Interviewer: The target is a CULT domain-containing protein from a Gammaproteobacteria bacterium: MRASADSDVADAAVMDPKLKSILEENERADEGYIFCAACSHVIGHVNDRFEVNGSFEHRFVNPYGFEHHFGCHREAHGCAIVGGPQAADSWFPGFRWRLADCGGCGVHMGWLFERDDAHFFGLILHRIQTG

The starting design is an 82-residue minibinder: MKVKKKFRINVEEIPIQPLVRLPDGSEKFLRIENELPSEIIYAIIYEDKIIFEDEDGNSVEFPFEDVIEINGLPGPLEEVED

Predicted complex (target, then binder):
Amino acid sequence: MRASADSDVADAAVMDPKLKSILEENERADEGYIFCAACSHVIGHVNDRFEVNGSFEHRFVNPYGFEHHFGCHREAHGCAIVGGPQAADSWFPGFRWRLADCGGCGVHMGWLFERDDAHFFGLILHRIQTG
Amino acid sequence: MKVKKKFRINVEEIPIQPLVRLPDGSEKFLRIENELPSEIIYAIIYEDKIIFEDEDGNSVEFPFEDVIEINGLPGPLEEVED
């Protein structure tokens, strides 16, 4: 039974370099949890990291004047989603956002970005720890 | 003190979570909806501080030197006149 990374899974024999890379990634995936830096609650997994608009990392300044530096994740099931969807788009046009807080301790982790055919999480990089 | 910006925010839709440094050096996330009773909050930004006021005259004030961050907003807030 293969443990799949996302869209690039290969089924080749063990000596195939692509298969070898996938198997090594899956071993790290079992150990590749992402934790809340404040309380160690499991937030997600490194295999969910991906690029949005050609980049994993994004930096934006919010209306209060604070810059956030975050990474994009397909899923972050350890987050609690707070607030109603807001249609404000200077960061990611066409998406609505809701706050994503740590499901364990409630600290602000980032945002769930949603539209009809897509979603992703922005997780503030200094709020998470890989480990 | 001169107001730089003032926003009108419905905190049921847009929760406000400042992370503040307390006098003992510890850090605490606040939720403005727990500090003020009204749904409508005005965020009033000065050069060196931010004040959150409700419609009933209640307020909380944070000098920016004590504010580590306030939750990010990917889009504009409703700006109002002072």
């Amino acid at each position: 039974m293969r443990a799949s990374a996302d869209s690039d899974v290969a089924d080749a024999a063990v000596m195939d370099p692509k298969l070898k890379s996938i198997l090594e990634e899956n071993e790290r995936a079992d150990e590749g949890y992402i934790f809340c830096a404040a309380c160690s609650h499991v937030i997600g997994h490194v295999n969910d990291r991906f690029e949005v608009n050609g980049s994993f990392e994004h930096r934006f300044v919010n209306p209060y004047g604070f810059e956030h530096h975050f990474g994009c994740h397909r899923e972050a099931h350890g987050c609690a989603i707070v607030g109603g969807p807001q249609a404000a788009d200077s960061w990611f046009p066409g998406f609505r956002w809701r706050l994503a807080d740590c499901g364990g301790c409630g600290v602000h982790m980032g945002w769930l970005f949603e539209r009809d055919d897509a979603h992703f999480f922005g997780l503030i990089l200094h709020r998470i720890q890989t480990g | 003190m001169k107001v730089k910006k003032k926003f009108r925010i419905n905190v049921e839709e847009i929760p406000i979570q400042p992370l503040v440094r307390l006098p003992d050096g510890s850090e605490k996330f606040l939720r403005i909806e727990n500090e003020l009773p009204s749904e409508i909050i005005y965020a009033i930004i000065y050069e060196d501080k931010i004040i959150f006021e409700d419609e009933d005259g209640n307020s909380v004030e944070f000098p920016f030197e004590d504010v580590i961050e306030i939750n990010g907003l990917p889009g504009p807030l409703e700006e109002v006149e002072d």

How does it sit?

Designer: Every structure and outcome here is a computed prediction, with no laboratory measurement behind it. The binder's stretch from Glu69 to Pro74 runs from target Arg127, past His68, to Trp91 and Trp97. Hydrophobic binder residues gather around target Pro63, Tyr64 and Phe66, while binder Arg31 pairs with target Asp101.

Interviewer: Could isoleucine in place of Gly72 weaken the interaction?

Designer: Yes, it likely weakens it greatly, leaving no reliable placement. The glycine's backbone hydrogen-bonds to target His68, His108 and Trp111, an approach probably too close for a branched side chain.

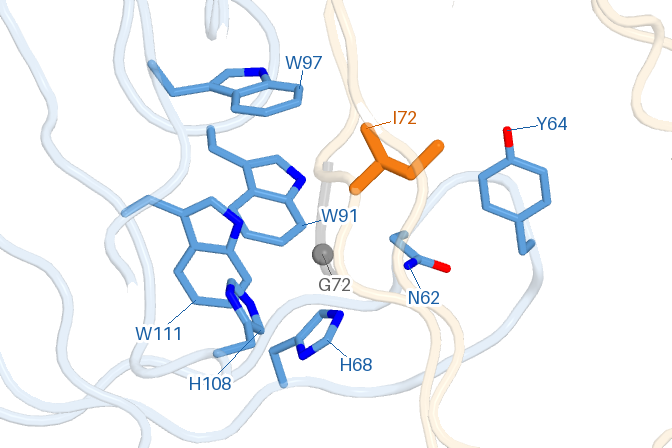
Isoleucine replacing Gly72 near target His68, His108 and Trp111, with old side chains gray, new ones orange and target residues blue. Here and below, any dashes link polar atoms that lie close in one sampled model; the text counts only contacts that most of the models share.

Interviewer: How does leucine in place of Asn71 fare?

Designer: Worse, by prediction. It keeps target His108 and reaches His68, but loses contact with Leu99 and the backbone bond to Asn62. Hydrogen bonds from binder Glu13, Gln17 and Gly72 also go, suggesting a wider shift.

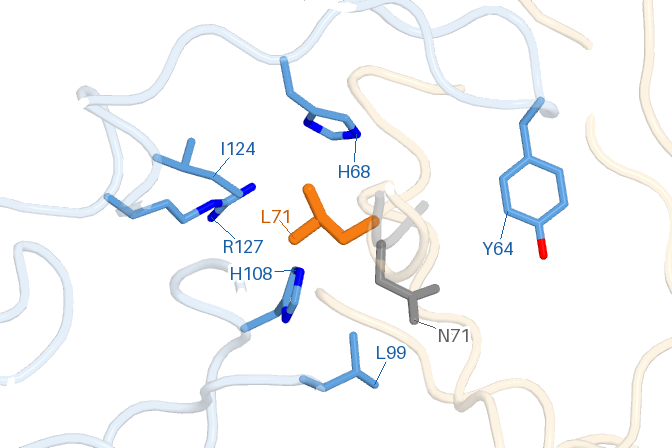
Leucine replacing Asn71, beside target His68, Leu99 and His108.

Interviewer: What does arginine in place of Glu69 mean for predicted binding?

Designer: Decline, expected to be steep. The glutamate forms a salt bridge with target Arg127. Reversing its charge presumably brings repulsion, and the binder finds no convincing position.

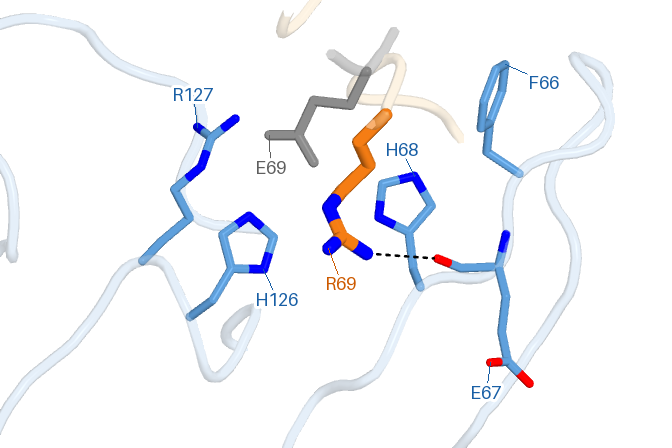
Arginine replacing Glu69, near target His126 and Arg127.

Interviewer: Would phenylalanine in place of Ile45, glutamine in place of Glu69 and isoleucine in place of Pro74 be expected to raise or lower binding?

Designer: Lower it sharply, most likely. The original residues meet target Tyr64, Arg127 and a tryptophan-rich pocket, respectively. This candidate's placement is uncertain, and no single change can be blamed.

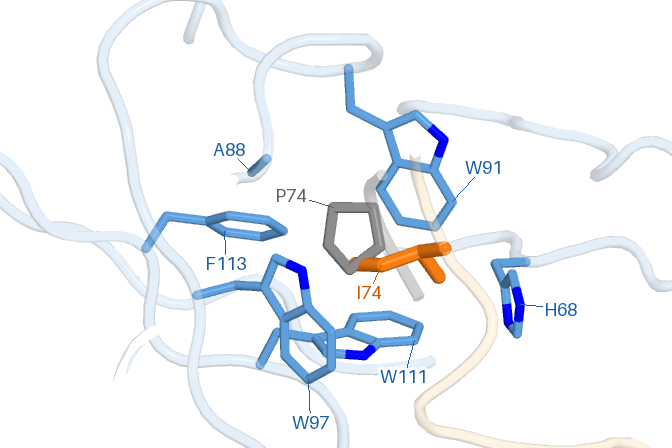
Isoleucine replacing Pro74, among target Trp91, Trp97, Trp111 and Phe113.

Interviewer: Better or worse with leucine in place of Phe29, proline in place of Ile70 and glycine in place of Pro74?

Designer: Far worse, in the prediction, with no dependable arrangement. Phe29 rests against target Val107, His108 and Arg127. Proline at 70 cannot donate a backbone hydrogen bond, and glycine at 74 offers the tryptophans no ring. Any of these could matter.

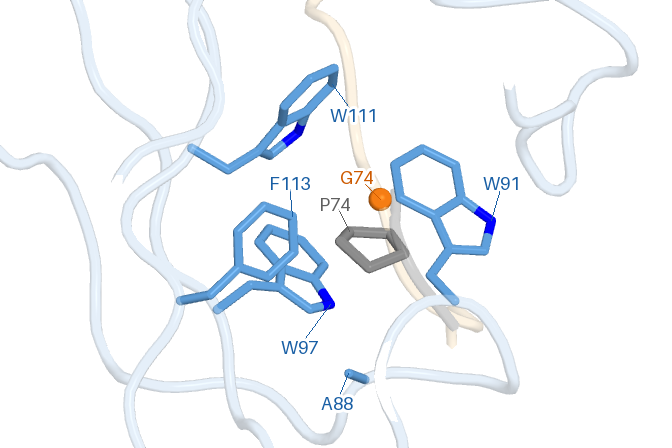
Glycine replacing Pro74, near target Trp91, Trp97 and Trp111.

Interviewer: Do leucine in place of Pro18, valine in place of Ile70 and glycine in place of Leu73 hurt modelled binding?

Designer: No, they are predicted to help greatly, and all carry forward into the current lead. Position 18 makes no lasting target contact either way. Valine keeps target Asn62, Tyr64 and Phe66 but drops the His68 bond. Glycine only grazes the surface where leucine met target Pro63, Tyr64 and Trp97. Contacts alone don't explain the gain; perhaps the slimmer loop settles more easily.

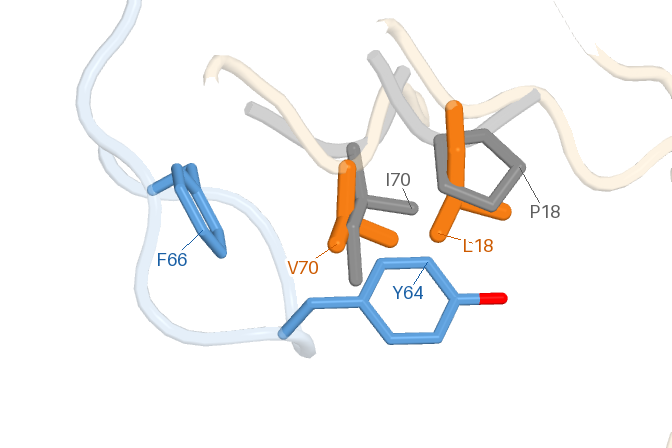
Valine replacing Ile70 and leucine replacing Pro18, with target Tyr64 and Phe66.

Interviewer: Could isoleucine in place of Glu27, glutamine in place of Asn71 and alanine in place of Gly73 weaken the current lead?

Designer: Yes, they likely do. Position 27 stays off the target, glutamine keeps target His108, and alanine leans on Trp97. The loop gains backbone bonds to target Trp91 and Trp111, while binder Glu13 loses its bond to Gly84. The cause isn't isolated.

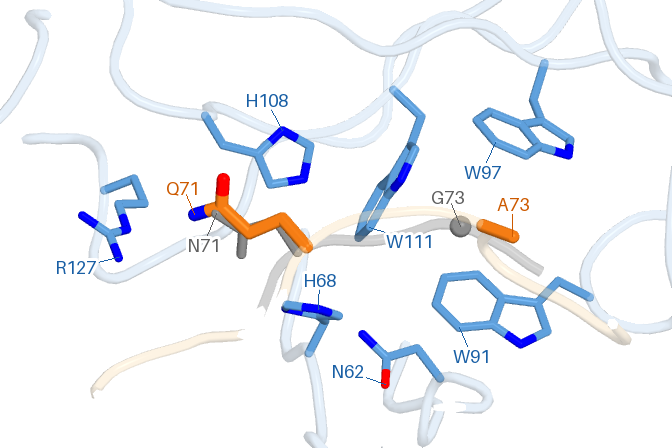
Glutamine replacing Asn71 and alanine replacing Gly73, near target Trp97 and His108.

Interviewer: How does a candidate fare with valine in place of Ile41, isoleucine in place of Val70 and leucine in place of Gly73?

Designer: It is predicted to fare worse. Position 41 lies off the interface, and isoleucine keeps valine's contacts. Leucine regains target Pro63 and Trp97, but binder Ile14 loses Trp97. This hints that the smaller pair at 70 and 73 is useful, without separating them.

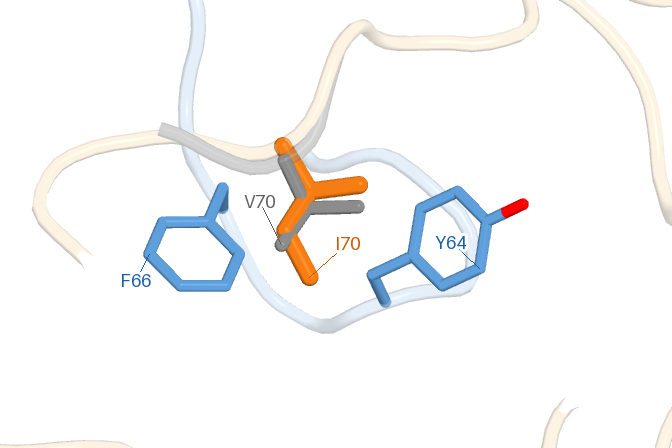
Isoleucine replacing Val70, beside target Tyr64 and Phe66.

Interviewer: Briefly, what follows from asparagine in place of Glu13, phenylalanine in place of Ile16 and glutamate in place of Arg31?

Designer: A large predicted decline. Phenylalanine sits more fully against target Tyr64, but position 13 loses its backbone bond to Gly84, and the salt bridge to Asp101 disappears. Putting an acid near that aspartate is one plausible cause.

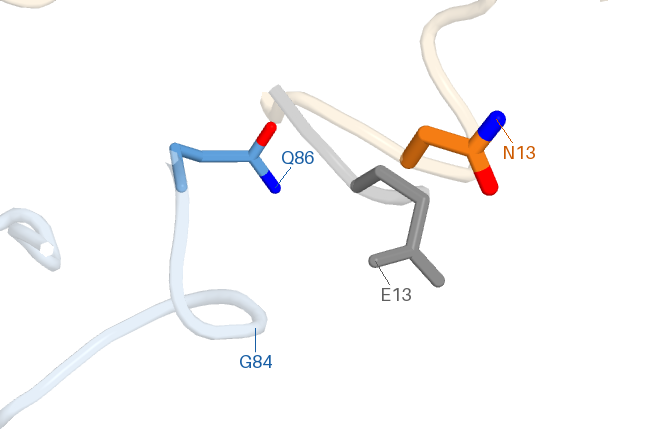
Asparagine replacing Glu13, near target Gly84 and Gln86.

Interviewer: Is tryptophan in place of Asn71 predicted to raise or lower binding?

Designer: Lower it, most likely. The ring keeps target His108 and adds Ile124 and Arg127, so extra contact is no guarantee. It may be too bulky for this partly polar site.

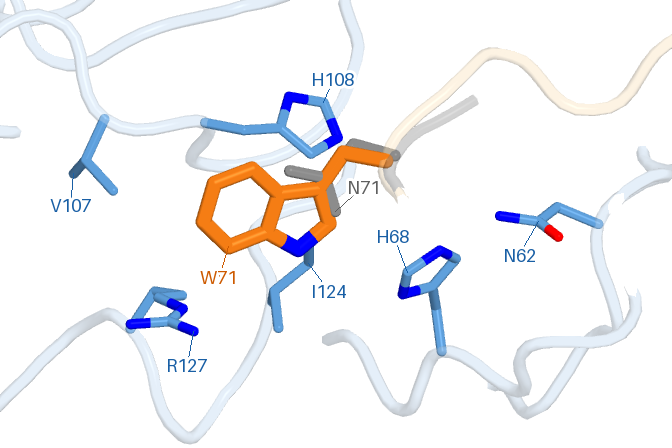
Tryptophan replacing Asn71, beside target His108, Ile124 and Arg127.

Interviewer: Better or worse after tyrosine in place of Ile45, glutamine in place of Gly72 and tyrosine in place of Pro74?

Designer: Much worse, according to the prediction, which cannot place it reliably. All enlarge residues already touching the target, at Tyr64, His68 and the tryptophans respectively, so crowding is plausible.

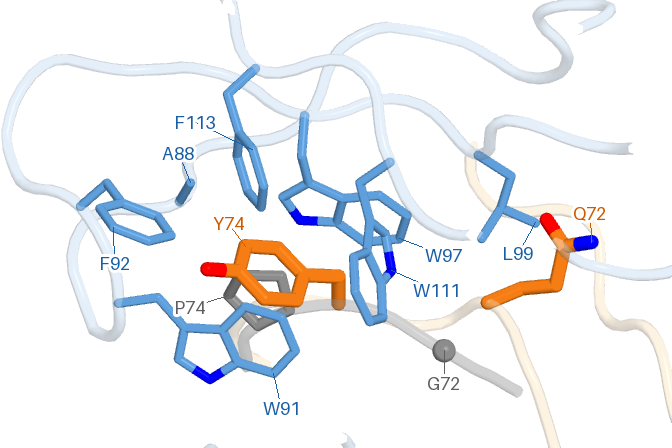
Tyrosine replacing Pro74 and glutamine replacing Gly72, laid onto the earlier design's pose near target Trp91, Trp97 and Trp111.

Interviewer: Do phenylalanine in place of Leu19, glutamine in place of Arg31 and asparagine in place of Glu69 hurt?

Designer: Yes, badly, as modelled, and the docking becomes uncertain. Leu19 only brushes target Arg127, but the other changes remove the charges that pair with Asp101 and Arg127, which seems the likelier cause.

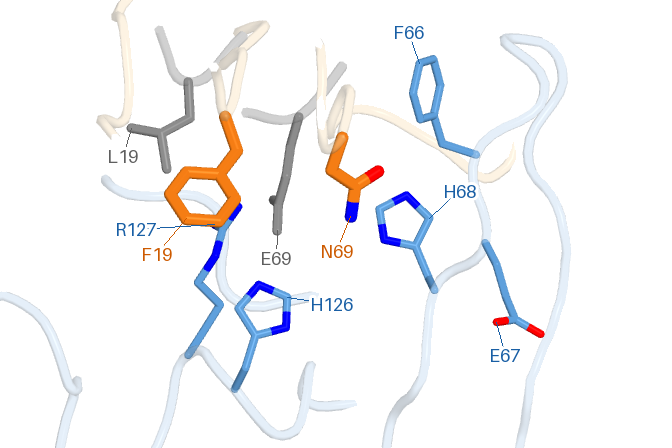
Asparagine replacing Glu69 and phenylalanine replacing Leu19, near target His126 and Arg127.

Interviewer: Could tyrosine in place of Phe29, tyrosine in place of Phe64 and leucine in place of Ile68 weaken the interaction?

Designer: Unlikely; it should stay similar. The ring at 29 keeps target Val107 though it leaves Gly106, the ring at 64 keeps Phe66, and position 68 still skims Phe66. These conservative changes seem tolerated, but aren't kept.

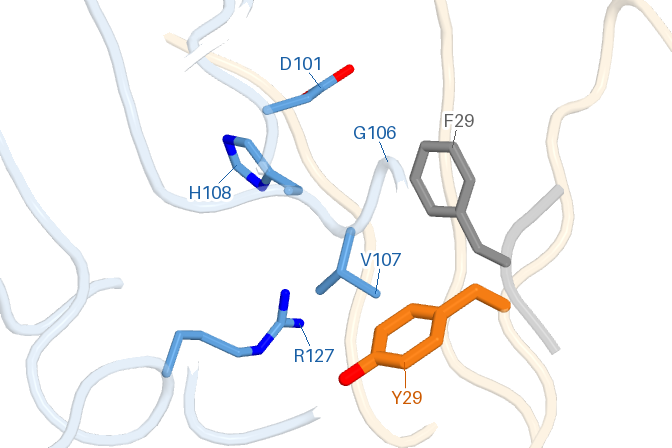
Tyrosine replacing Phe29, near target Gly106 and Val107.

Interviewer: How does histidine in place of Asn71 fare?

Designer: About equally, by prediction, so asparagine stays. Both lie against target His108. Given the leucine and tryptophan results, a compact polar residue seems to suit this spot.

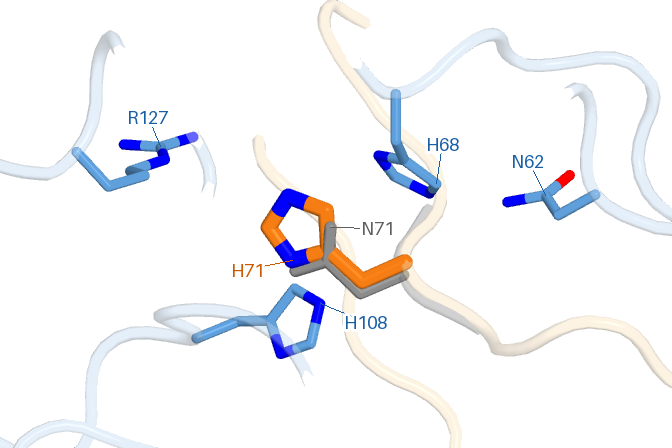
Histidine replacing Asn71, beside target His68 and His108.

Interviewer: And the consequence of valine in place of Ile50?

Designer: Essentially none is predicted. A glancing contact with target Tyr64 goes, as does binder Ile9's contact with that ring. Position 50 appears peripheral, and isoleucine stays.

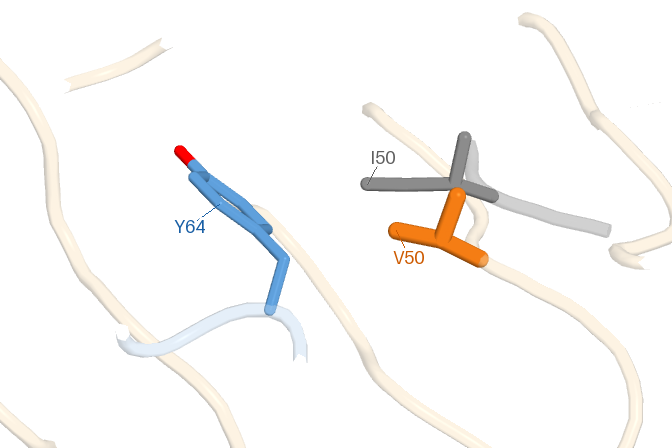
Valine replacing Ile50, near target Tyr64.

Interviewer: Would arginine in place of Phe29, tyrosine in place of Val70 and glycine in place of Pro74 be expected to raise or lower binding?

Designer: Lower it greatly, most likely. Tyrosine adds a hydrogen bond to target Tyr64 but loses the backbone bond to Asn62. Arginine brings positive charge close to target Arg127, and glycine hardly reaches the tryptophans. Each could contribute.

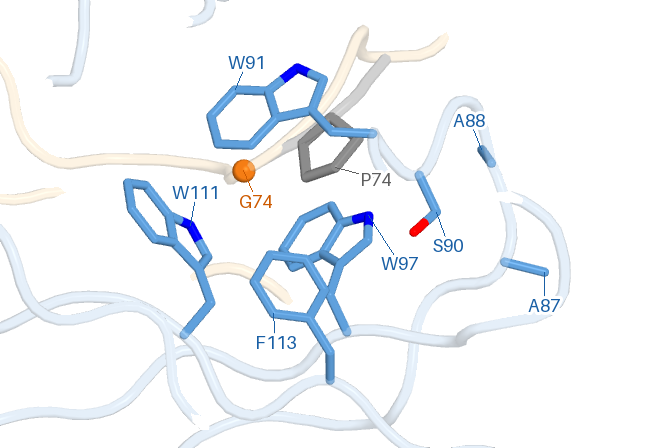
Glycine replacing Pro74, near target Trp91, Trp97 and Trp111.

Interviewer: Better or worse with asparagine in place of Ile9, histidine in place of Phe64 and isoleucine in place of Leu77?

Designer: Far worse, the prediction says. Position 77 keeps target Pro63 and Tyr64, but the more polar residues at 9 and 64 let go of Tyr64 and Phe66, respectively. Those rings probably prefer hydrophobic cover.

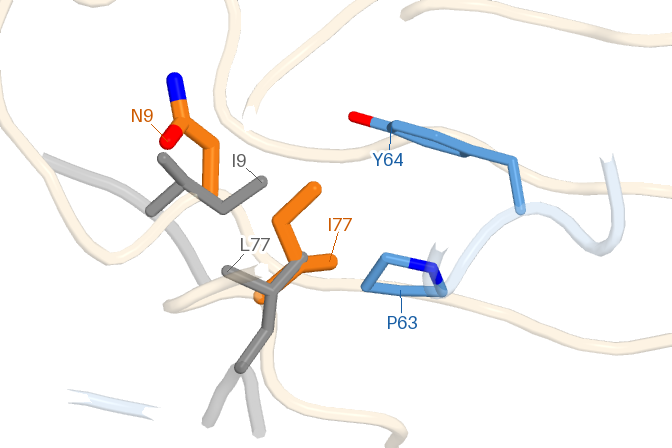
Isoleucine replacing Leu77 and asparagine replacing Ile9, with target Pro63 and Tyr64.

Interviewer: Does glutamine in place of Leu19 hurt computed binding?

Designer: No, it is predicted to help, and this becomes the current lead. Leucine merely grazes target Arg127, whereas the amide hydrogen-bonds to it, plausibly a better match for a charged group. Binder Gln17 also gains contact with target Val107, and Glu69 with His68.

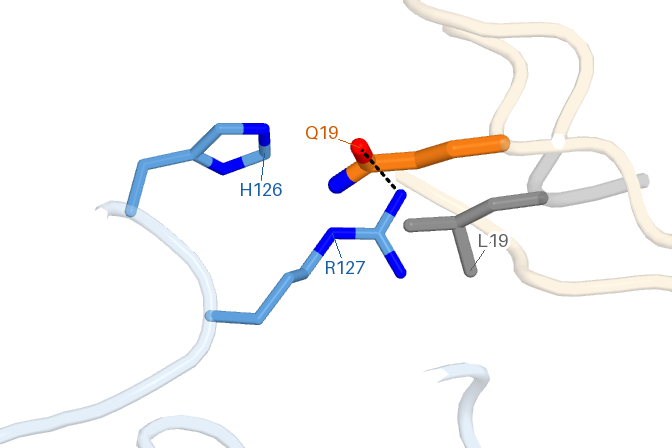
Glutamine replacing Leu19, near target His126 and Arg127.

Interviewer: Could methionine in place of Glu12 weaken the interaction?

Designer: Unlikely; it should stay similar. Either residue only skirts target Gly83 and Gly84, so its chemistry probably matters little. Binder Ile50 slips off target Tyr64, and the change isn't kept.

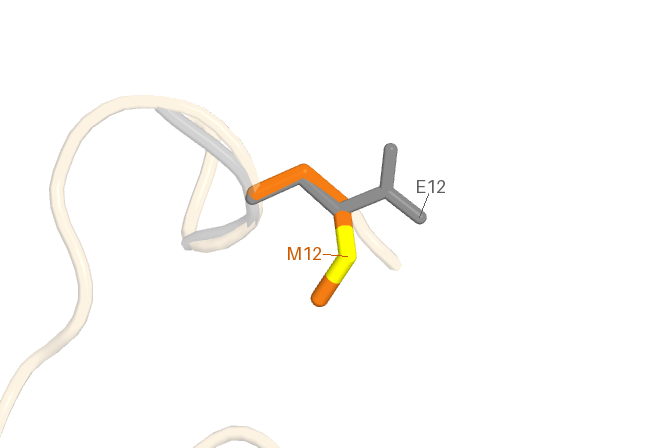
Methionine replacing Glu12, with no target residue close enough to draw.

Interviewer: Which design is best overall?

Designer: The one carrying Leu18, Gln19, Val70 and Gly73, with a confidently modelled interface and predicted binding far better than the start: MKVKKKFRINVEEIPIQLQVRLPDGSEKFLRIENELPSEIIYAIIYEDKIIFEDEDGNSVEFPFEDVIEVNGGPGPLEEVED

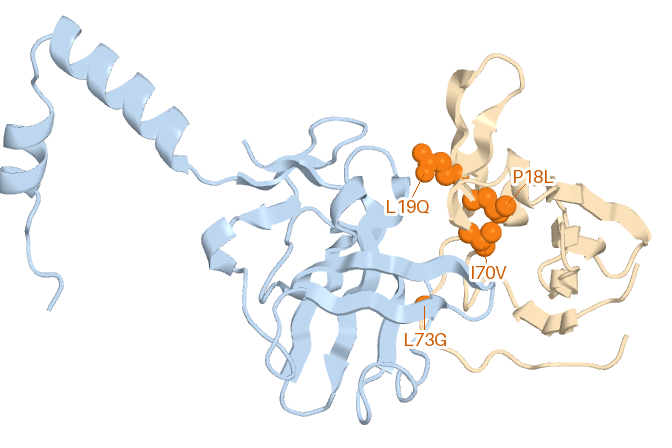
The final complex, with the target pale blue, the binder pale orange and side chains that differ from the start as orange spheres.

Interviewer: What does this target want from a binder?

Designer: The predictions favor a slim loop: glycine at 72 for a close approach to target His68, a compact polar residue at 71 against His108, and proline at 74 against Trp91 and Trp97. Valine at 70 and glycine at 73 look useful, though neither is tested alone.

They also favor glutamate at 69 and glutamine at 19 facing target Arg127, arginine at 31 facing Asp101, and an aromatic ring at 29 over Val107. Hydrophobic residues at binder positions 9, 45, 64 and 77 cover target Pro63, Tyr64 and Phe66. Support for positions 29, 31 and 74 and that hydrophobic cover comes only from combined changes.

They disfavor bulk at 71 or 72, like charges near target Arg127 or Asp101, and stripping hydrophobic cover from the target's aromatic rings.